# Side-chain changes in a minibinder against a bacterial FMN-binding protein

The target was a bacterial pyridoxamine 5'-phosphate oxidase-related, FMN-binding protein.

Target sequence: MKEVVDFLMKSQIQYFATVGTDGKPKVRPFQLMMEEGGKLYFCTSNKKEVFKEVQKQPHVELCASGENFSWLRLKGKVVFSNELTLKAKVLEASPLVKSIYNSPDNPAFEVFYLADAVATIADFSGNPPRTYNL

Starting binder sequence: QSRAERELEARRERSGRTFHYLVADILEWFQEGLVKEGLEAMGALYRFYMENPELFPGNEDAEEVEKRWEALQ

The predicted pose of the binder on its target:
Amino acid sequence: MKEVVDFLMKSQIQYFATVGTDGKPKVRPFQLMMEEGGKLYFCTSNKKEVFKEVQKQPHVELCASGENFSWLRLKGKVVFSNELTLKAKVLEASPLVKSIYNSPDNPAFEVFYLADAVATIADFSGNPPRTYNL
Amino acid sequence: QSRAERELEARRERSGRTFHYLVADILEWFQEGLVKEGLEAMGALYRFYMENPELFPGNEDAEEVEKRWEALQ
């Protein structure tokens, strides 16, 4: 868990892949907001297409590049959290994100984590990728 | 290096990473036709950048956001 969080926090952007509502691949930048209780939390606006996409197909994958030609893949199932205390913590993790949404009860503001998450970290060491069941 | 200097550098790194992500996110809002939402978010980012100059010294992405904001006016 710590190695996955450290990797994602050091990468500036994670590229988050979904199945589009048309059944075709879609990808865009996302950012890990925080880890709490063994869950990796992200946020989005429910006005975006990605919100509709994950309602239809919640199984997703993201990737990120790291140092020394390393890269991480993280797959799982999107689960939205509606607890205002948790959403407030996500906003407090990022004053910039907070400047956009203002408060945790903003009706467009959504917070989610990946259930049944599996991460792999690979590099040029010659060793097999390391697998993390989260 | 003092504790205050280390804390400021950490805040700068965090702000830069998040700013980069949010610029990309807002561009997607525009691509999806969420123009009102994109303008509001870009304005919020621009205001944050202007109100917190100590967090963004020499940030080329902040200069690009400023150019785009000015072009939208």

All structures and shifts in binding described here were computed by a model, and none was measured.

## 1. Candidate Y21S

We scored the Y21S variant, and the predicted verdict was strongly detrimental. In the starting design, Tyr21 on the binder's first helix lay against the target's Pro29, Phe30, Gln31 and Met33. With serine there, the model could not place the binder reliably.

A small hydroxyl side chain cannot cover the surface that an aromatic ring does, so the change probably removed a central piece of packing. The starting design remained the current lead.

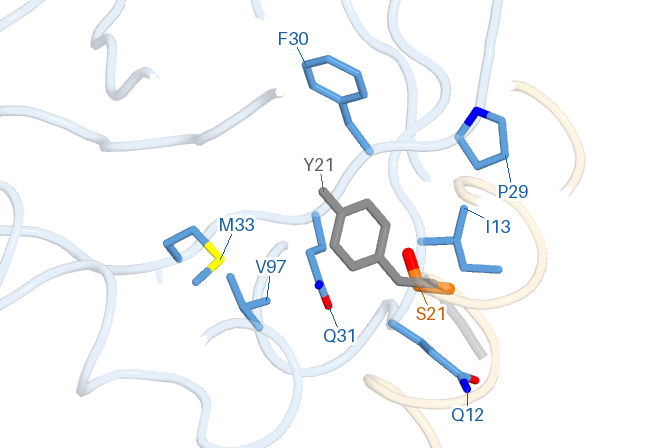
Y21S beside target Pro29, Phe30, Gln31 and Met33, with the old side chain in gray, the new one in orange and target residues in blue. Dashes in these pictures mark polar contacts in a single prediction; the description keeps to bonds found in a majority of the models.

## 2. Candidate R17E

Our model estimated that R17E boosted binding. Arg17, on the binder's first helix, had touched target Met9 and Gln12, hydrogen-bonded to the Met9 backbone, and used its own backbone to bond with target Gln31. Glu17 kept only the contact with Gln12.

Nearby, binder Arg14 now reached Met9 and hydrogen-bonded to Gln12, and binder Thr18 settled against Gln31, although binder Ala24, Leu34 and Ala44 lost some packing. Removing one arginine may have let its neighbor fit better, but the contacts did not clearly explain the gain. R17E was carried forward.

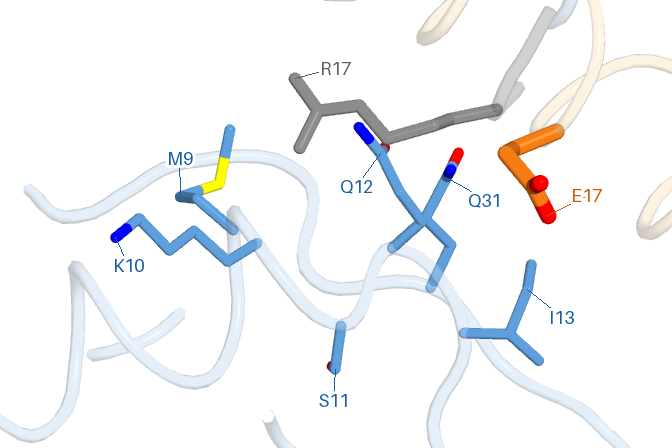
R17E with target Met9, Gln12, Ile13 and Gln31.

## 3. Candidate E17F with E28D

As I read the prediction, E17F with E28D was a large gain for binding. Binder Phe17 kept the contact with target Gln12 and added Ile13, a suitable nonpolar partner for a ring. Further along the first helix, Glu28 had leaned on target Arg28 and Lys48, forming a salt bridge with the latter. The shorter Asp28 kept just the bridge. Binder Ala24 and Ala44 regained their contacts with target Pro29 and Ile100, respectively.

The ring may have added useful packing, or the shorter acid may have seated the helix better, but the two effects could not be separated. Both changes entered the current lead.

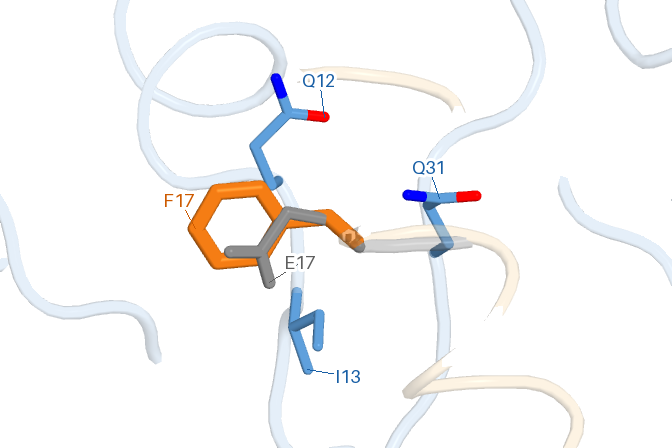
E17F with target Gln12, Ile13 and Gln31.

## 4. Candidate F17L with W29D

If tested, F17L with W29D was expected to come out behind the current lead. Binder Leu17 touched target Lys10 and Gln12 and made a backbone hydrogen bond to Gln31, but missed Ile13. Trp29, late in the binder's first helix, had covered target Ser45 and Lys48, whereas Asp29 formed a salt bridge with that lysine.

Meanwhile, binder Asp28 lost its own bridge to Lys48, and binder Asp25 stopped packing against it. The new acid plausibly competed for a charge that was already paired, while giving up the broad tryptophan surface, though Leu17 could also have contributed. Neither change was kept.

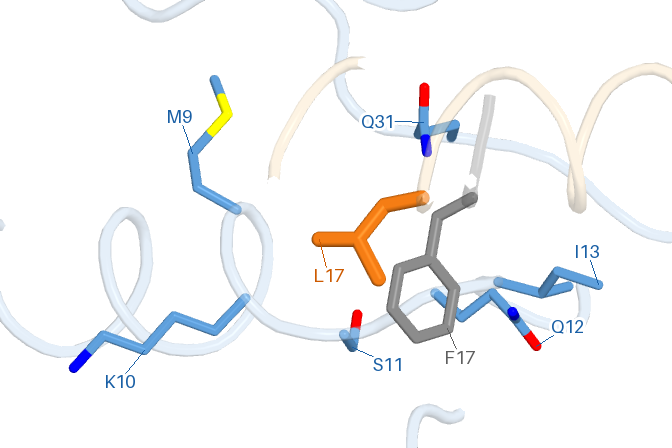
F17L with target Lys10, Gln12, Ile13 and Gln31.

## 5. Candidate F17D with E66Q

F17D with E66Q rendered the binder more potent at binding the target, according to the model. Binder Asp17 gave up the ring's contact with target Ile13 but stayed against Gln12, hydrogen-bonded to it, and made a backbone hydrogen bond to target Gln31. Position 66, on the binder's third helix, had no lasting target contact before or after.

Binder Asp28 also gained packing with target Pro29, and binder Glu32 with Lys48, although Glu32 now sat near the like charge of target Glu49. Binder Arg14 and Thr18 lost some contacts. A short hydrogen-bond acceptor seemed well suited to the Gln12 amide, but an indirect effect of E66Q could not be excluded. Both changes were carried forward.

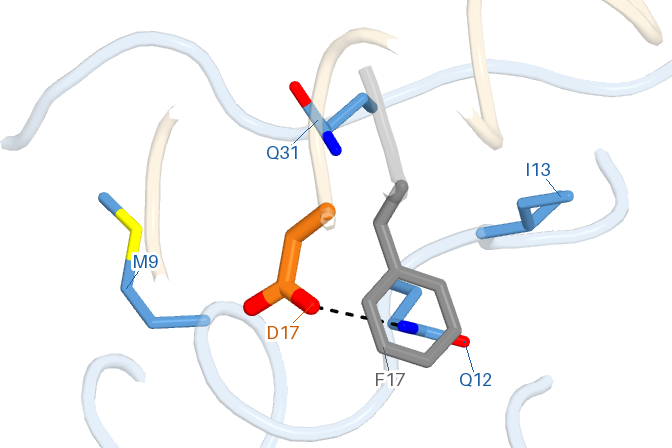
F17D with target Met9, Gln12, Ile13 and Gln31.

## 6. Candidate A44Y with F48N

Predicted binding strength for the A44Y and F48N variant seemed far lower than for the current lead. Both positions lay on the binder's second helix. Tyr44 touched target Ser99 and Ile100, just as alanine had. Phe48 had rested on target Pro95 and Leu96, while Asn48 met Leu96 and Ser99.

Binder Leu45 gained contact with Leu96, but binder Phe19 lost it, and Trp29 came away from target Ser45. A polar amide was probably a poor cover for this nonpolar patch, and the bulky tyrosine may have shifted the binder. The pair was dropped.

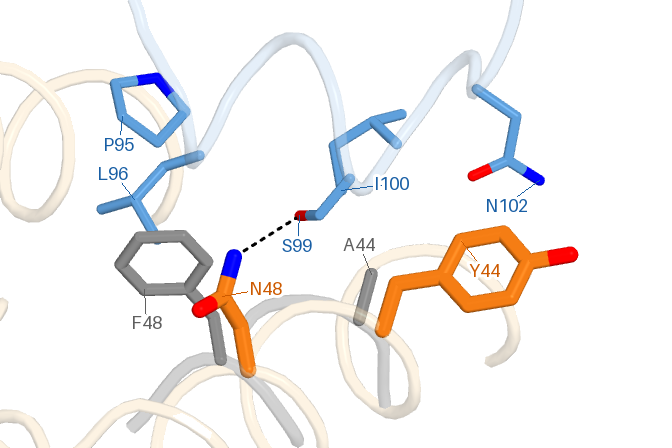
A44Y and F48N with target Pro95, Leu96, Ser99 and Ile100.

## 7. Candidate D28Y

We scored the D28Y variant, and the computed verdict was severely detrimental. Binder Tyr28 still touched target Pro29 and also reached Arg28, but the salt bridge to Lys48 was gone. Binder Glu32 no longer lay against that lysine, and Asp17 lost its backbone bond to target Gln31.

Because this change came alone, it gave direct evidence about position 28. A compact acid paired with the lysine was apparently worth much more than the added surface of a ring. Asp28 stayed.

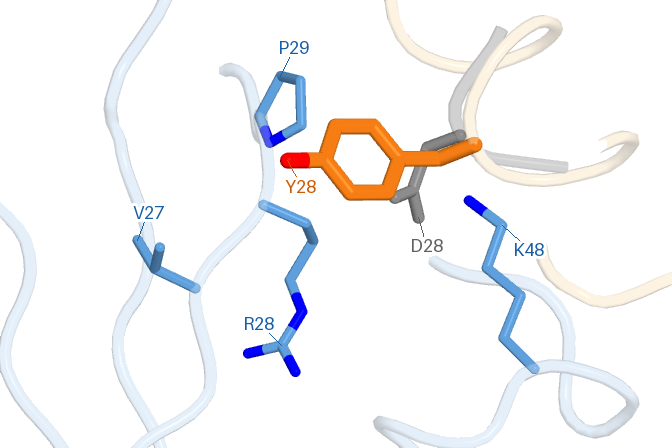
D28Y with target Arg28, Pro29 and Lys48.

## 8. Candidate F19N with D28A

Our model estimated that F19N with D28A sharply diminished binding. In the current lead, Phe19 on the first helix touched target Leu96, while Asp28 met target Pro29 and paired with Lys48. The variant gave no trustworthy complex from which to read new contacts.

Asparagine removed a hydrophobic ring and alanine removed a charge, so either loss, or both, could have been responsible. The current lead was unchanged.

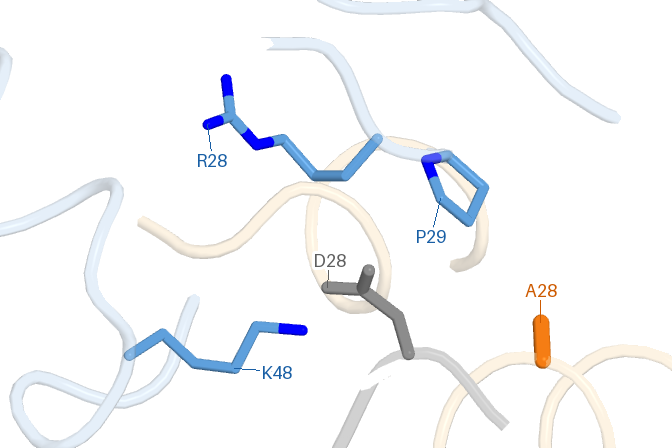
D28A laid onto the earlier design's pose, with target Arg28, Pro29 and Lys48.

## 9. Candidate E32Y with L34W

The way I saw it, E32Y with L34W was a heavy loss for predicted binding. Glu32, at the end of the binder's first helix, had contacted target Lys48 and Glu49 and hydrogen-bonded to the Glu49 backbone. Leu34, in the following binder loop, had nestled against target Lys47 and Lys48.

The model found no convincing arrangement for the variant. Tyrosine removed a like charge near Glu49, but two large rings may have crowded this target loop or cost the backbone bond. Neither change was retained.

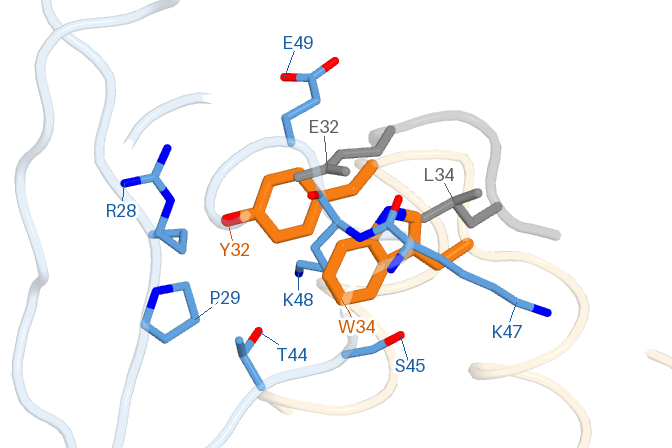
E32Y and L34W superimposed on the earlier design's pose, with target Lys47, Lys48 and Glu49.

## 10. Candidate R68E

If tested, R68E was expected to come out about level with the current lead. Position 68, on the binder's third helix, had no stable contact with the target as either arginine or glutamate. Even a charge reversal presumably mattered little without a partner across the interface. The change was not adopted.

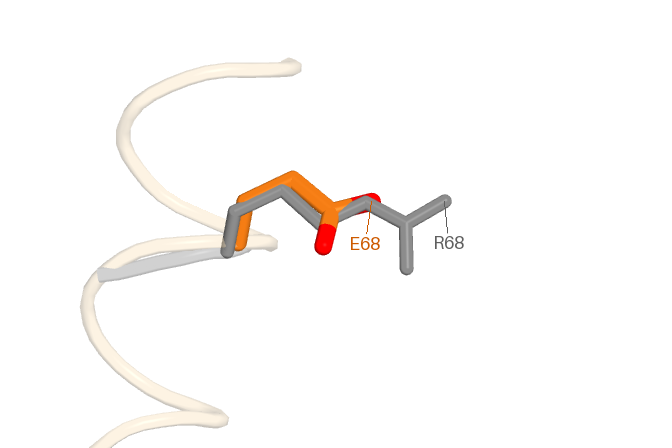
R68E, with no target residue near enough to be drawn.

## 11. Candidate S15D with D25I

In the prediction, S15D with D25I rendered the binder much less potent at binding the target. On the binder's first helix, Ser15 had only grazed target Leu96, whereas Asp25 had formed a salt bridge with target Lys48. The variant's placement was too uncertain to interpret.

Isoleucine could not supply that bridge, and Asp15 would have brought a charge near a nonpolar side chain. Either could have hurt, and both were discarded.

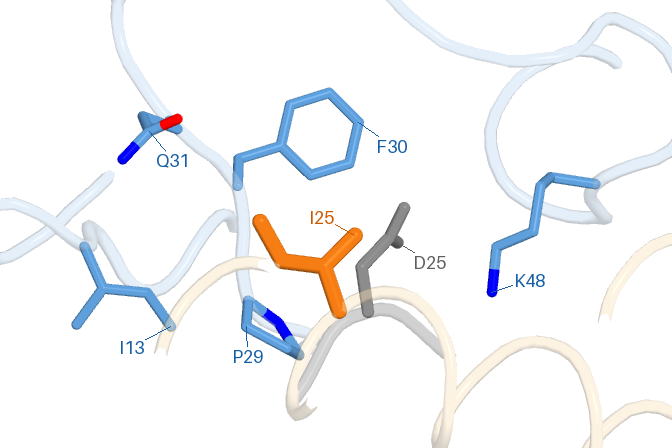
D25I with target Ile13, Pro29, Phe30, Gln31 and Lys48.

## 12. Candidate R14L with S15L

Computed binding strength for the R14L and S15L variant seemed roughly level with the current lead. Binder Arg14 had only brushed target Met33, and Leu14 made no persistent contact. Binder Leu15 lay more fully against target Leu96 than serine had, while Asp17 lost its backbone bond to target Gln31.

The gain and loss may have cancelled, or both may have been minor at this edge of the interface. The current lead stood.

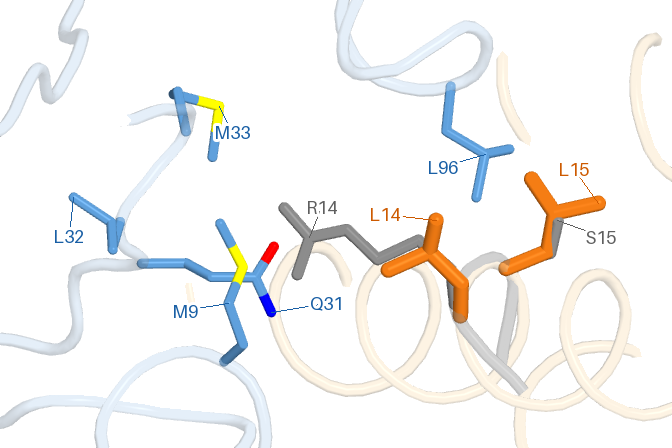
R14L and S15L with target Met9, Gln31, Met33 and Leu96.

## 13. Candidate A41E with L45F

We scored A41E with L45F, and the predicted verdict was highly detrimental. On the binder's second helix, Glu41 touched target Ile100 as alanine had, but now set a charge against a hydrocarbon side chain. Leu45 had skimmed target Leu96 and Ile100, and Phe45 pressed on Leu96.

Binder Trp29 and Phe48 picked up contacts, but Phe19, Leu22 and Leu34 parted from target Leu96, Val97 and Lys48, respectively. Added charge, added bulk or both probably disturbed a close fit. Neither change was kept.

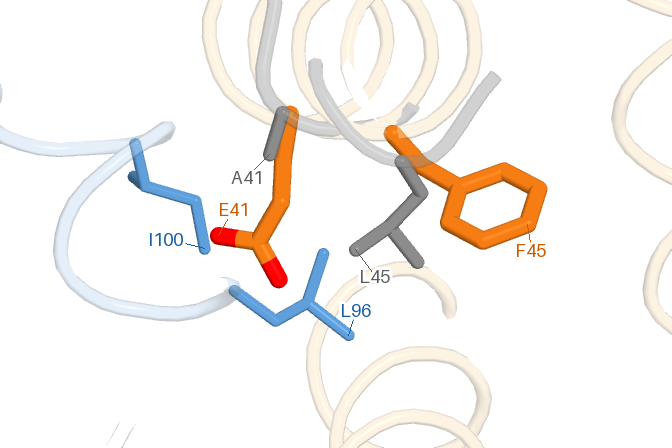
A41E and L45F with target Leu96 and Ile100.

## 14. Candidate D28P with E37D

Our model estimated that D28P with E37D greatly diminished binding. Binder Asp28 had paired with target Lys48, and Glu37 on the second helix had lain along target Lys47 and formed a salt bridge with it. No dependable bound structure emerged for the variant.

Proline removed an acid and, lacking a backbone amide hydrogen, may have distorted the first helix. Asp37 kept its charge but may have been too short for Lys47. Their separate costs were unknown, and the pair was set aside.

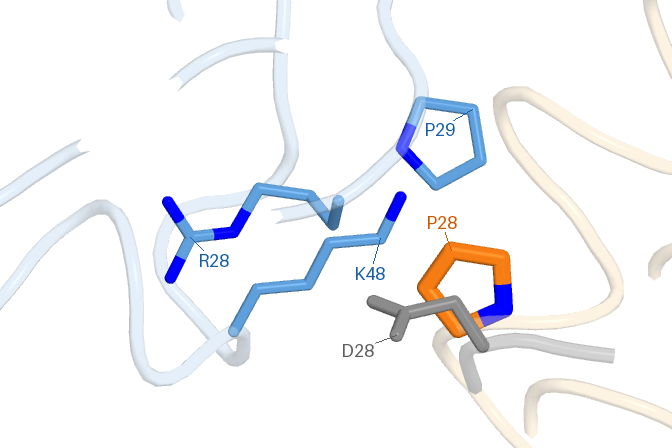
D28P with target Arg28, Pro29 and Lys48.

## 15. Candidate R14H with D28H

To my eye, R14H with D28H was a large loss for modelled binding. At binder position 14, a faint contact with target Met33 gave way to an equally faint one with Ala93. Binder His28 rested on target Arg28, giving up both Pro29 and the Lys48 salt bridge. Binder Thr18 gained packing with target Gln31, while Asp17 lost its backbone bond there.

The resemblance to D28Y suggested that losing the acid was the main cost, although R14H was not tried alone. The current lead was retained.

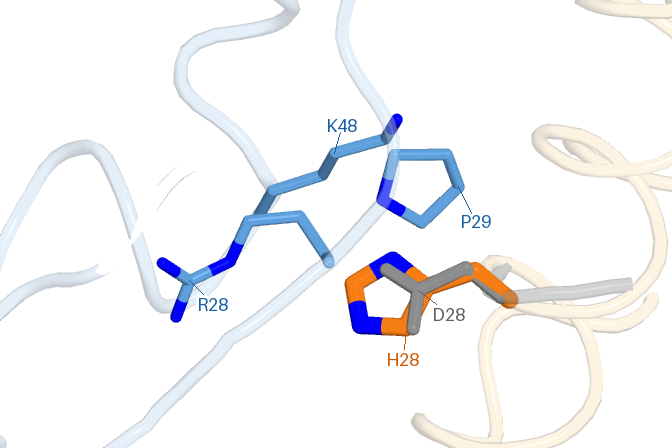
D28H with target Arg28, Pro29 and Lys48.

## 16. Candidate K36E with W69Y

If tested, K36E with W69Y was expected to finish about even with the current lead. Neither position 36 on the binder's second helix nor position 69 on its third engaged the target consistently, before or after, which probably explained the indifference. These changes were not carried forward.

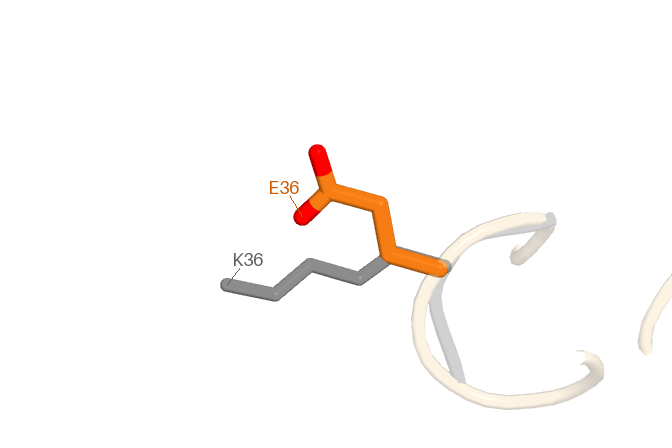
K36E, with no target residue close enough to appear.

## The best design and what the predictions favored

The best design was candidate 5, which differed from the start by R17D, E28D and E66Q. It was predicted to bind far better than the starting design, with a confidently modelled interface.

Final binder sequence: QSRAERELEARRERSGDTFHYLVADILDWFQEGLVKEGLEAMGALYRFYMENPELFPGNEDAEEVQKRWEALQ

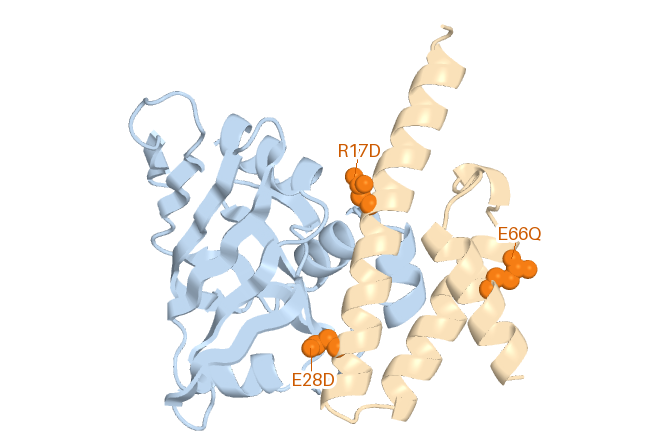
The whole final complex, with the target in pale blue, the binder in pale orange and the side chains that differ from the start as orange spheres.

At the center of the interface, the predictions favored a large aromatic side chain at binder position 21, where tyrosine covered target Ile13, Pro29, Phe30 and Gln31. Nearby, position 17 accepted varied chemistry. Glutamate outperformed arginine, and the best design used aspartate to hydrogen-bond with target Gln12.

Around target Lys47 and Lys48, they favored acids at binder positions 25, 28 and 37, supported by packing from Trp29, Glu32 and Leu34. The evidence was firmest for Asp28, since every candidate that replaced it fared far worse. Against the target helix from Pro95 to Ile100, they favored a nonpolar binder face made of Phe19, Leu22 and Phe48, with small alanines at 41 and 44. Many of these preferences rested on paired changes or on contacts alone.

The predictions argued against shrinking binder Tyr21, removing the acids facing target Lys48, or trading binder Trp29 for another acid. They also disfavored candidates that put large rings at binder positions 32 and 34, or combined added bulk with polar groups on the second helix's nonpolar face. Changes confined to positions away from the target offered no predicted benefit.